# Minibinder variants against sulfurtransferase DsrE

The target is sulfurtransferase DsrE from Gammaproteobacteria.

Target sequence: MPKSVAVMILASPYGGTSSQTALHYCQALLEQGHSIYRLFFYNEGAYNAIATSESSQDELNICSAWQQLVQSNKLDAVVCIASGLKRGVLNESEAKRYEKPCAPLANGFELSGLGQWVDAVNNADQHIVFGG

Starting binder: GLVYEDENGEEKKIENAEDVKEFVAYIKAQAGDADPEADLHKQATGLFKNSPETRILKDMFELFLKQAKEKGRSYEVLLDKLEAFLTSALAMLQ

The two are predicted to dock like this:
């Protein structure tokens, strides 16, 4: 029976494997016919949503892989706005508001508040958190 | 951090998912039949000290309860969602 899952990602794309594990979990979930209610990136997880990172030719670009997953499946992907602002992961409007020179948030992600996670906990069938 | 007082007056810490399950079981065991949601609110609000570290979590908890009430959640569904909420809240504190 299909389930909807709320996924919180606390892990940076770098320095560990938790973000890549979360990415693979989400891929498998969708392949099995389940749905993702919302992806919520918090704290160091905000770095997964950067458009401007680059990997060596032999490595998976985790940030690009997240963006591709989000856009291909039209997922509801949210970066905590406080987490993003603190880490320089700005969209165009926040970059303009704070007079910053660039807006590195990848297309497909939204900056929003913790209420989006509360909504997901209340409405999704299941949840999972990938730690940092 | 998150702490509560058990039925013996002893302080218990909530530091991991197992502790969350133990707390939810404790609340379930303490709930009266008359108004279990009020009992839950009373017991759970003690988790959130009014400090910078837990103030945001307290606001999220109040929103969580408001949304659950608007959806007409049964007490059993509310406890399952509370477990999910607290597990994510612990991760956010780290």
């Amino acid at each position: 029976m299909p389930k909807s899952v709320a996924v919180m990602i606390l892990a940076s794309p770098y320095g560990g494997t938790s973000s890549q594990t979360a990415l693979h979990y989400c891929q498998a979930l969708l392949e099995q016919g389940h749905s993702i209610y919302r992806l919520f990136f918090y704290n160091e997880g905000a770095y997964n949503a950067i458009a401007t990172s680059e990997s060596s030719q032999d490595e998976l670009n985790i940030c690009s892989a997240w963006q591709q997953l989000v856009q291909s499946n039209k997922l509801d992907a949210v970066v905590c706005i406080a987490s993003g602002l603190k880490r320089g992961v700005l969209n165009e409007s926040e970059a303009k508001r704070y007079e910053k020179p660039c807006a590195p948030l990848a297309n497909g992600f939204e900056l929003s508040g913790l209420g989006q996670w509360v909504d997901a906990v209340n409405n999704a069938d299941q949840h999972i958190v990938f730690g940092g | 951090g998150l702490v509560y007082e058990d039925e013996n007056g002893e302080e218990k810490k909530i530091e991991n998912a197992e502790d969350v399950k133990e707390f939810v079981a404790y609340i379930k065991a303490q709930a009266g039949d008359a108004d279990p949601e009020a009992d839950l609110h009373k017991q759970a609000t003690g988790l959130f000290k009014n400090s910078p570290e837990t103030r945001i979590l307290k606001d999220m908890f109040e929103l969580f309860l408001k949304q659950a009430k608007e959806k007409g959640r049964s007490y059993e569904v509310l406890l399952d969602k509370l477990e999910a909420f607290l597990t994510s809240a612990l991760a956010m504190l780290q």

Every structure and binding effect described here is computed, and none has been measured.

## 1. R73I+T87S+M92W

Binder R73, in a loop, hydrogen-bonds to the backbone of target N122. On binder helix 4, T87 grazes target H127 and M92 rests against target M8, Y42 and L114.

What these mutations do, basically, is sharply reduce predicted binding. No reliable complex emerges, so the starting design remains the incumbent. A rigid indole may fit poorly where flexible methionine sat, though isoleucine's inability to donate a side-chain hydrogen bond could also matter.

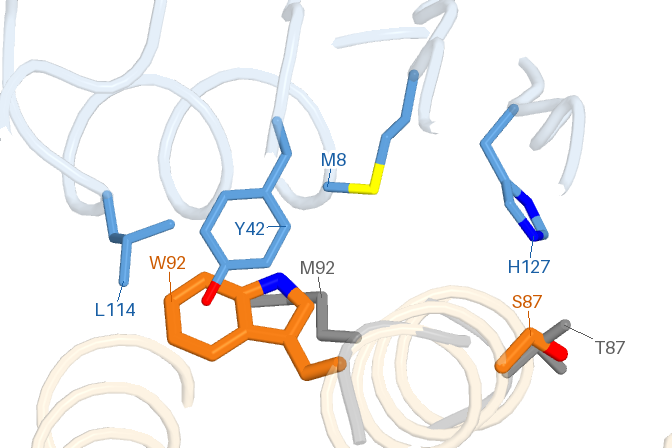
M92W and T87S overlaid on the earlier pose near target M8, Y42, L114 and H127, with old side chains gray, new ones orange and target residues blue. Each close-up shows one of several predicted models, with close polar atoms joined by dashes; the description keeps to bonds found in a majority of the models.

## 2. L63V+K81L+S88R

L63, on binder helix 3, contacts target V118. On helix 4, K81 hydrogen-bonds to the backbone of target V121 and A124 and leans on N122, while S88 touches and hydrogen-bonds to target W117.

Where these mutations are made, predicted affinity plunges, and the binder cannot be placed with confidence. Leucine cannot replace lysine's hydrogen bonds, and arginine is probably too large for the space beside target W117.

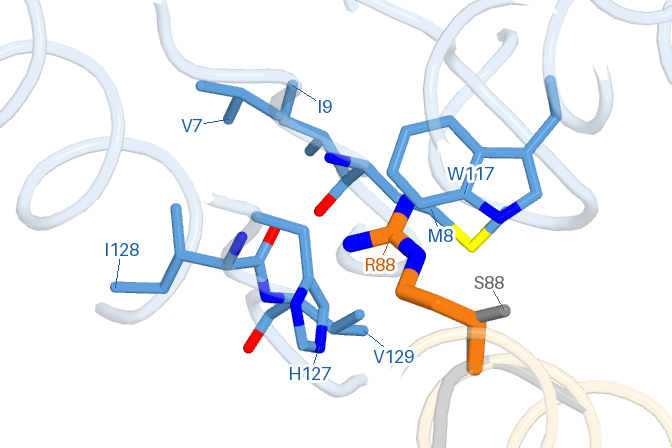
S88R overlaid on the earlier pose among target M8, W117, H127 and V129.

## 3. R73M+K81R+F85L

Binder R73 and K81 both bond to the target backbone, at N122 and at V121 and A124 respectively. F85, on binder helix 4, only brushes target V118 and V121.

The mutations boost predicted affinity, and this variant becomes the incumbent. R81 keeps lysine's contacts, adds packing against target V121 and H127, and hydrogen-bonds to H127. M73 lies against target N122, L85 settles on target V121, and binder S88 now reaches target M8. Arginine's broad guanidinium plausibly suits the exposed carbonyls at the end of the target helix, though its contribution is not isolated.

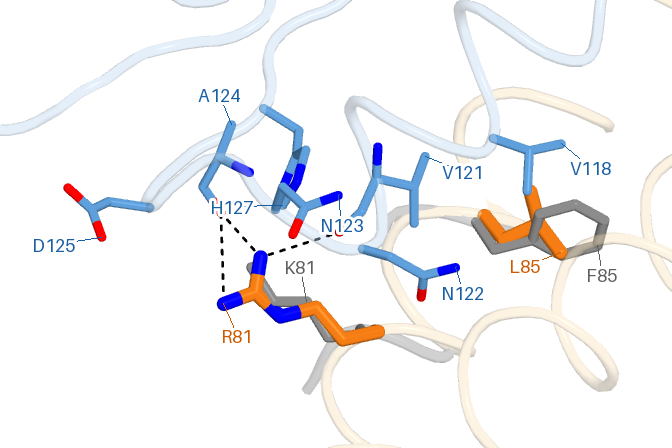
K81R and F85L beside target V118, V121, N122, A124 and H127.

## 4. H41K+E62D+L82F

Binder H41, E62 and L82 sit on helices 2, 3 and 4, and none has a lasting contact with the target.

What this set does is improve modelled binding, and it is carried forward. The new side chains also stay off the target, so contacts do not explain the gain. An effect on the binder's own fold is possible.

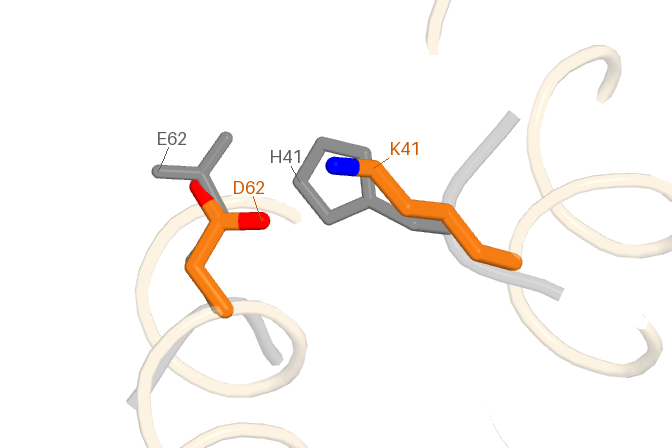
H41K and E62D, with no target residue near enough to draw.

## 5. F64M+K71R+S88G

On binder helix 3, F64 covers target V121 and N122, while K71 touches target N122 and hydrogen-bonds to N123. Binder S88 sits against target M8 and W117, bonding to the latter.

With these mutations in place, predicted affinity falls steeply and the binding geometry is unresolved. Glycine is a reasonable suspect, since it removes the hydroxyl and tends to loosen helices, but the other mutations may contribute.

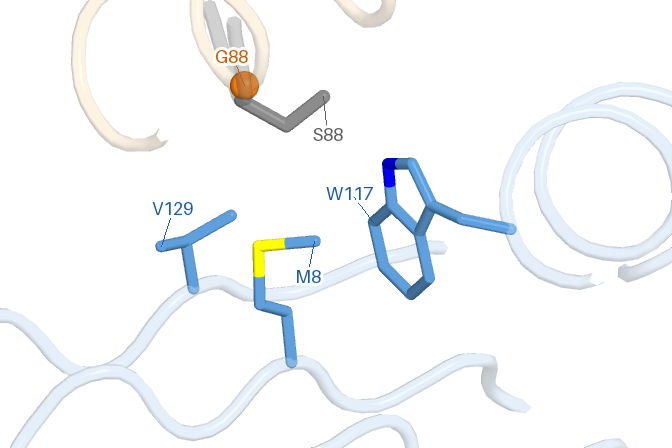
S88G with target M8, W117 and V129.

## 6. I56P+L85M+A91K

I56, on binder helix 3, skims target Y42 and L114. On helix 4, L85 contacts target V121 and A91 just reaches target L10 and V129.

The mutations severely compromise computed affinity. K91 gains packing on target V129, but P56 only grazes target L114 and M85 loosens from target V121. Binder F64, R81 and S88 lose their packing on target V121, H127 and M8 respectively. Such scattered losses suggest a shifted interface, perhaps because proline distorts helix 3.

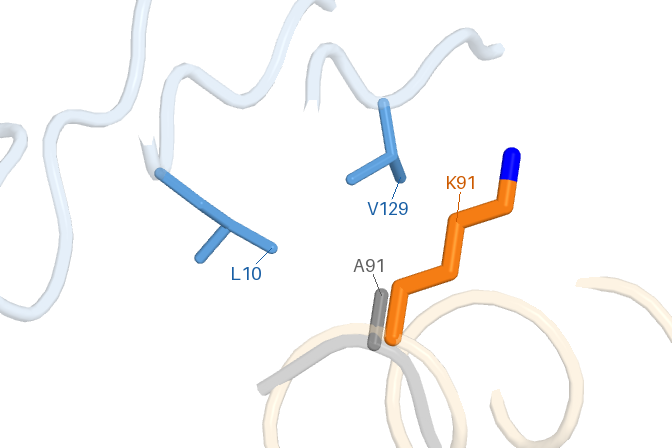
A91K next to target L10 and V129.

## 7. L63I+F64I+M73R

Binder L63 rests on target V118, F64 on target V121 and N122, and M73 on target N122.

The net effect is a large drop in predicted binding, with no trustworthy pose. Arginine at 73 was compatible with the starting complex, which points toward the adjacent isoleucines. Their β-branched shape may suit this helix and its packing less well.

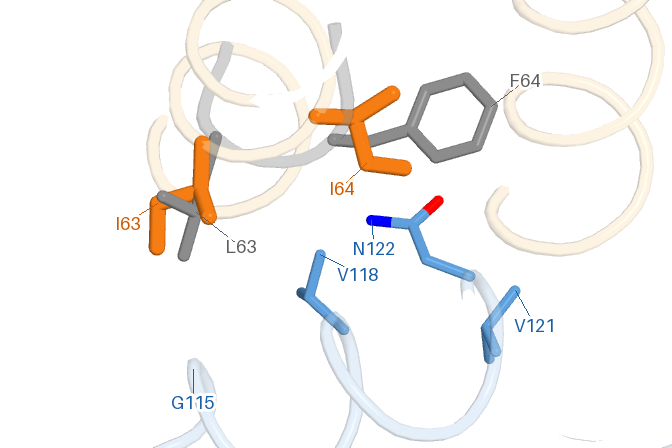
F64I and L63I facing target G115, V118, V121 and N122.

## 8. L63K+F64M+A84I

Binder L63 and F64 lie along target V118, V121 and N122. A84, on binder helix 4, touches target H127.

Where these mutations are made, predicted affinity is roughly preserved, and the incumbent stays. K63 contacts target G115 and V118, presumably through its aliphatic stem, and I84 spans target V121 and H127. M64 makes only glancing contacts, and binder R81 and S88 lose packing on target H127 and M8 respectively. Gains and losses may cancel. F64M is tolerable in this setting, so it probably does not explain variant 5 alone.

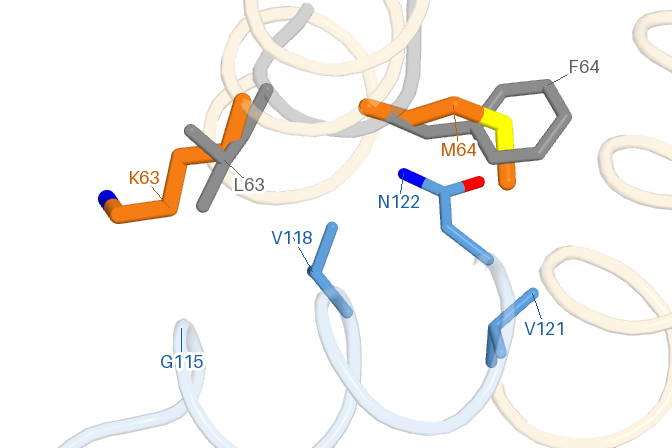
F64M and L63K alongside target G115, V118, V121 and N122.

## 9. A68I+R81Q+S88G

A68, on binder helix 3, lightly touches target N122. Binder R81 bonds to target H127 and the backbone of V121 and A124, and binder S88 engages target M8 and W117.

This combination badly compromises expected affinity, and no dependable complex is found. Glutamine is shorter than arginine and uncharged, so it may miss the backbone carbonyls. S88G again accompanies a large loss, although never as the sole mutation.

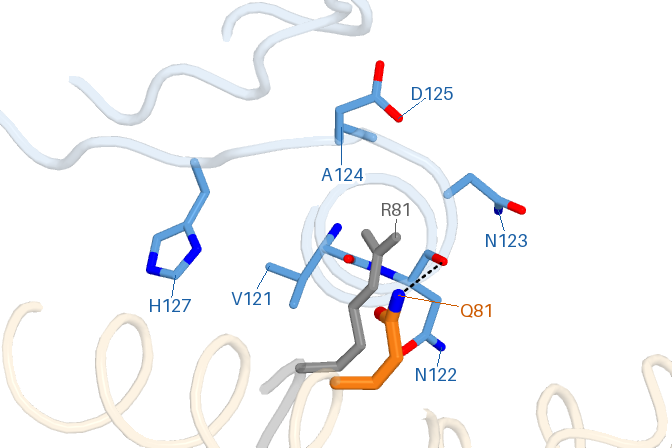
R81Q near target V121, N122, A124 and H127.

## 10. M60V+Q67R+M92G

On binder helix 3, M60 covers target L114 and V118, and Q67 hydrogen-bonds to target N122. Binder M92 contacts target M8, Y42 and L114, and its backbone bonds to target N43.

What these mutations do is cut predicted binding drastically, leaving the pose uncertain. Shortening both methionines probably strips away much of the hydrophobic cover around target L114.

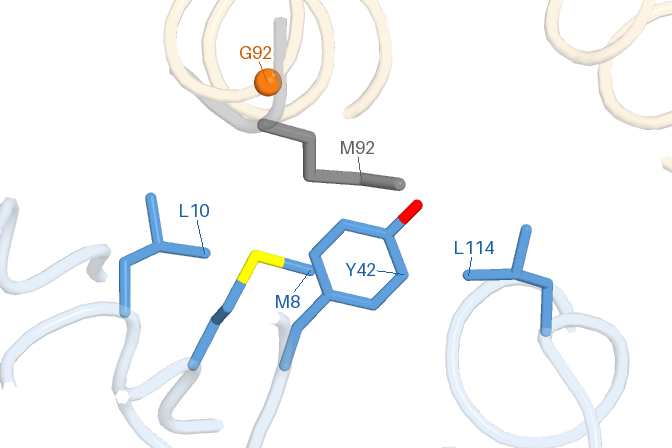
M92G overlaid on the earlier pose by target M8, L10, Y42 and L114.

## 11. E10N+T54P+I56M

Binder E10, on strand 2, and T54, on helix 3, make no persistent target contact. Binder I56 only skims target Y42 and L114.

Where these mutations are made, predicted affinity climbs, and the variant takes over as incumbent. M56 now packs against target L114, while N10 and P54 remain off the interface. Methionine's longer, unbranched chain plausibly closes a gap, though indirect help from the other mutations cannot be excluded.

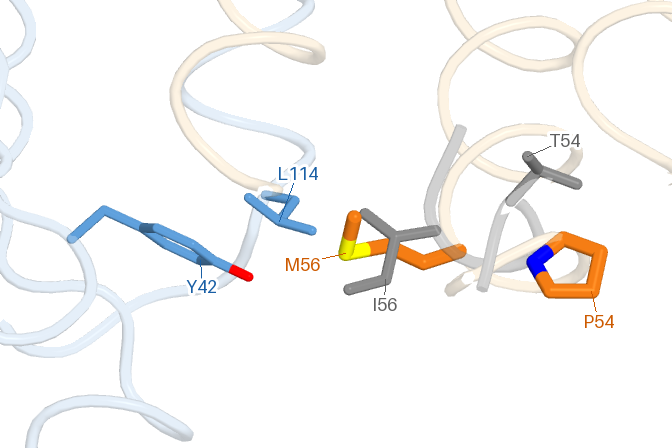
I56M and T54P with target Y42 and L114.

## 12. A68Y+A91W+M92W

Binder A68 grazes target N122, and A91 grazes target L10 and V129. M92 occupies the patch formed by target M8, Y42 and L114.

The mutations greatly weaken modelled affinity, and no convincing arrangement results. The large aromatics probably overcrowd the interface, since a light contact from alanine need not mean there is room for a ring.

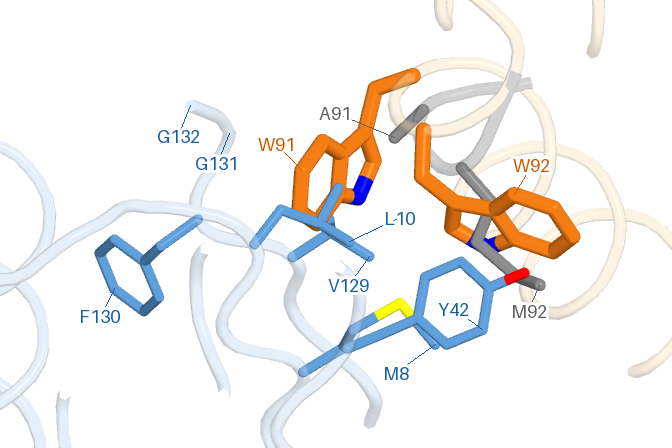
M92W and A91W overlaid on the earlier pose near target M8, L10, Y42 and V129.

## 13. M56I+D62K+R81K

Binder M56 rests on target L114, and D62 has no stable target contact. R81 bonds to the backbone of target V121 and A124 and lies against V121, N122 and H127.

What this set does, basically, is reduce predicted binding. I56 returns to glancing contacts and K62 stays off the target. K81 keeps the backbone bonds but packs only against target N122. Binder F64 loses its packing on target V121 and its bond to N122, and S88 loses target M8, although Q67 gains target D119. Reverting positions 56 and 81 supports the idea that methionine's reach, arginine's breadth or both contributed earlier.

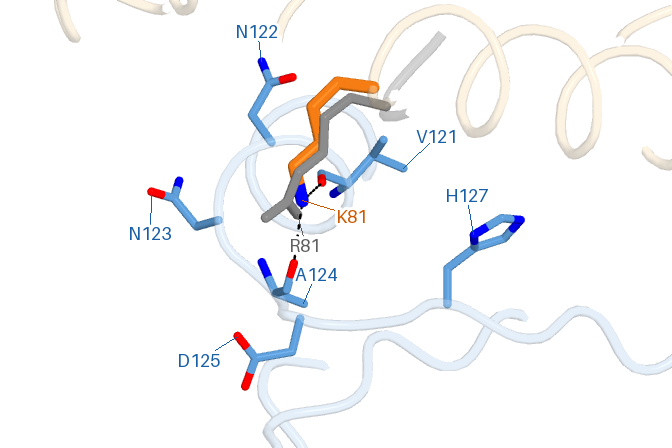
R81K beside target V121, N122, A124 and H127.

## 14. F64A+Q67F+A84P

Binder F64 covers target V121 and N122, and both its backbone and binder Q67 hydrogen-bond to that asparagine. Binder A84 touches target H127.

With these mutations, computed affinity drops far below the incumbent's. A64 merely brushes target V118, F67 trades the hydrogen bond for packing on target V118 and D119, and P84 contacts target V121 and H127. Binder R81 and L85 gain contacts while M56, K71 and M73 lose them. Removing the ring at 64 and putting proline inside helix 4 may reseat the binder unfavorably.

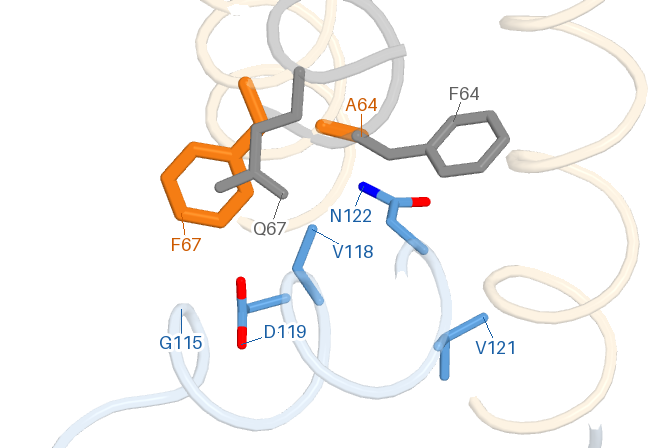
Q67F and F64A opposite target V118, D119, V121 and N122.

## 15. F64Y+K71E+S88A

Binder F64 sits on target V121 and N122. K71 hydrogen-bonds to target N123, and S88 to target W117.

The mutations heavily compromise predicted affinity, and the binder finds no clear placement. Alanine favors helices, so if position 88 is responsible, the missing hydroxyl is a likelier cause than flexibility. The charge reversal at 71 and the added hydroxyl at 64 are competing explanations.

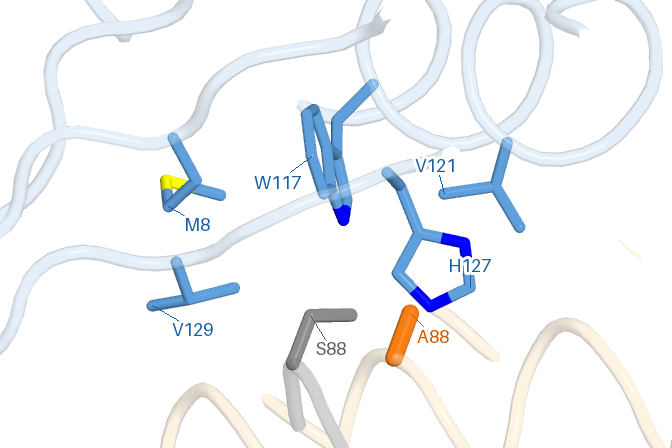
S88A amid target M8, W117, V121, H127 and V129.

## 16. A84L+S88T+A91N

Along binder helix 4, A84 touches target H127, S88 engages target M8 and W117, and A91 skims target L10 and V129.

What these mutations do is lower expected binding. T88 keeps its contact and hydrogen bond with target W117 but swaps M8 for V129. N91 also contacts target V129, and L84 spans target V121 and H127. Binder R81 loses packing on target N122 and H127, so the added bulk may displace it. The retained hydroxyl could explain why this loss is milder than in the other variants that replace S88.

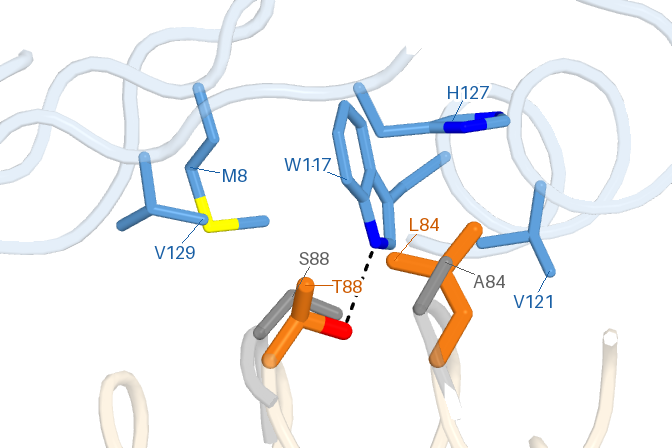
S88T and A84L with target M8, W117, V121, H127 and V129.

## 17. L63A+L85R+M92F

Binder L63 contacts target V118, L85 contacts target V121, and M92 lies on target M8, Y42 and L114.

Where these mutations are made, predicted affinity falls sharply, without a credible complex. Arginine would bring a charge against target V121, alanine would offer less cover for target V118, and phenylalanine may be too rigid for the methionine site. Their effects cannot be separated.

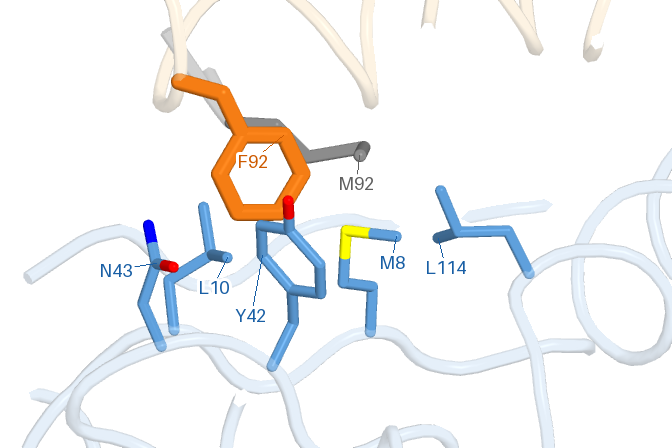
M92F overlaid on the earlier pose near target M8, Y42, N43 and L114.

## The resulting design and what the target wants

The best design is variant 11, which carries E10N+H41K+T54P+I56M+E62D+R73M+K81R+L82F+F85L. It is predicted to bind far better than the starting binder, and its interface is modelled with confidence.

Final binder: GLVYEDENGNEKKIENAEDVKEFVAYIKAQAGDADPEADLKKQATGLFKNSPEPRMLKDMFDLFLKQAKEKGMSYEVLLDRFEALLTSALAMLQ

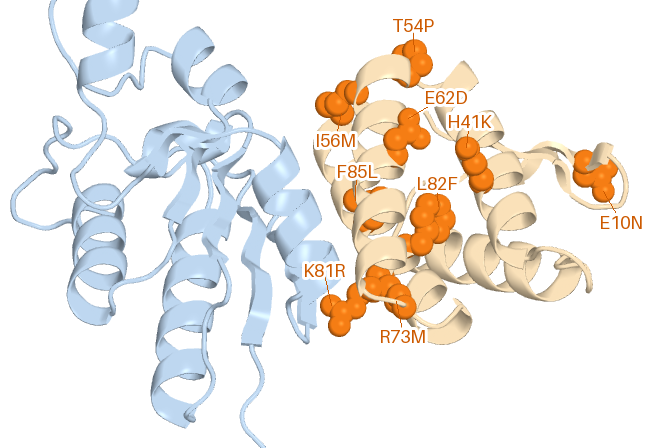
The whole final complex, with the target pale blue, the binder pale orange and side chains that differ from the start as orange spheres.

The predictions favor a binder whose helices 3 and 4 lay nonpolar side chains along target L114, V118 and V121: methionine at 56 and 60, leucine at 63 and 85, and phenylalanine at 64. Lysine at 63 and methionine at 64 are tolerated together with isoleucine at 84. Flexible methionine is preferred at binder position 92, against target M8, Y42 and L114.

The favored polar contacts cluster at the end of the target helix. Binder R81 bonds to the backbone of target V121 and A124 while packing against H127, binder Q67 and K71 bond to target N122 and N123 respectively, and binder M73 rests on target N122. Position 88 does best with a small hydroxyl facing target W117, and alanine suffices at 84 and 91.

The predictions disfavor aromatics or glycine at 92, loss of the hydroxyl at 88, neutral replacements at 81, arginine at 85, and proline at 56 or 84. Because every variant combines mutations, each of these preferences is an inference, best supported at 81, 88 and 92, where the pattern recurs.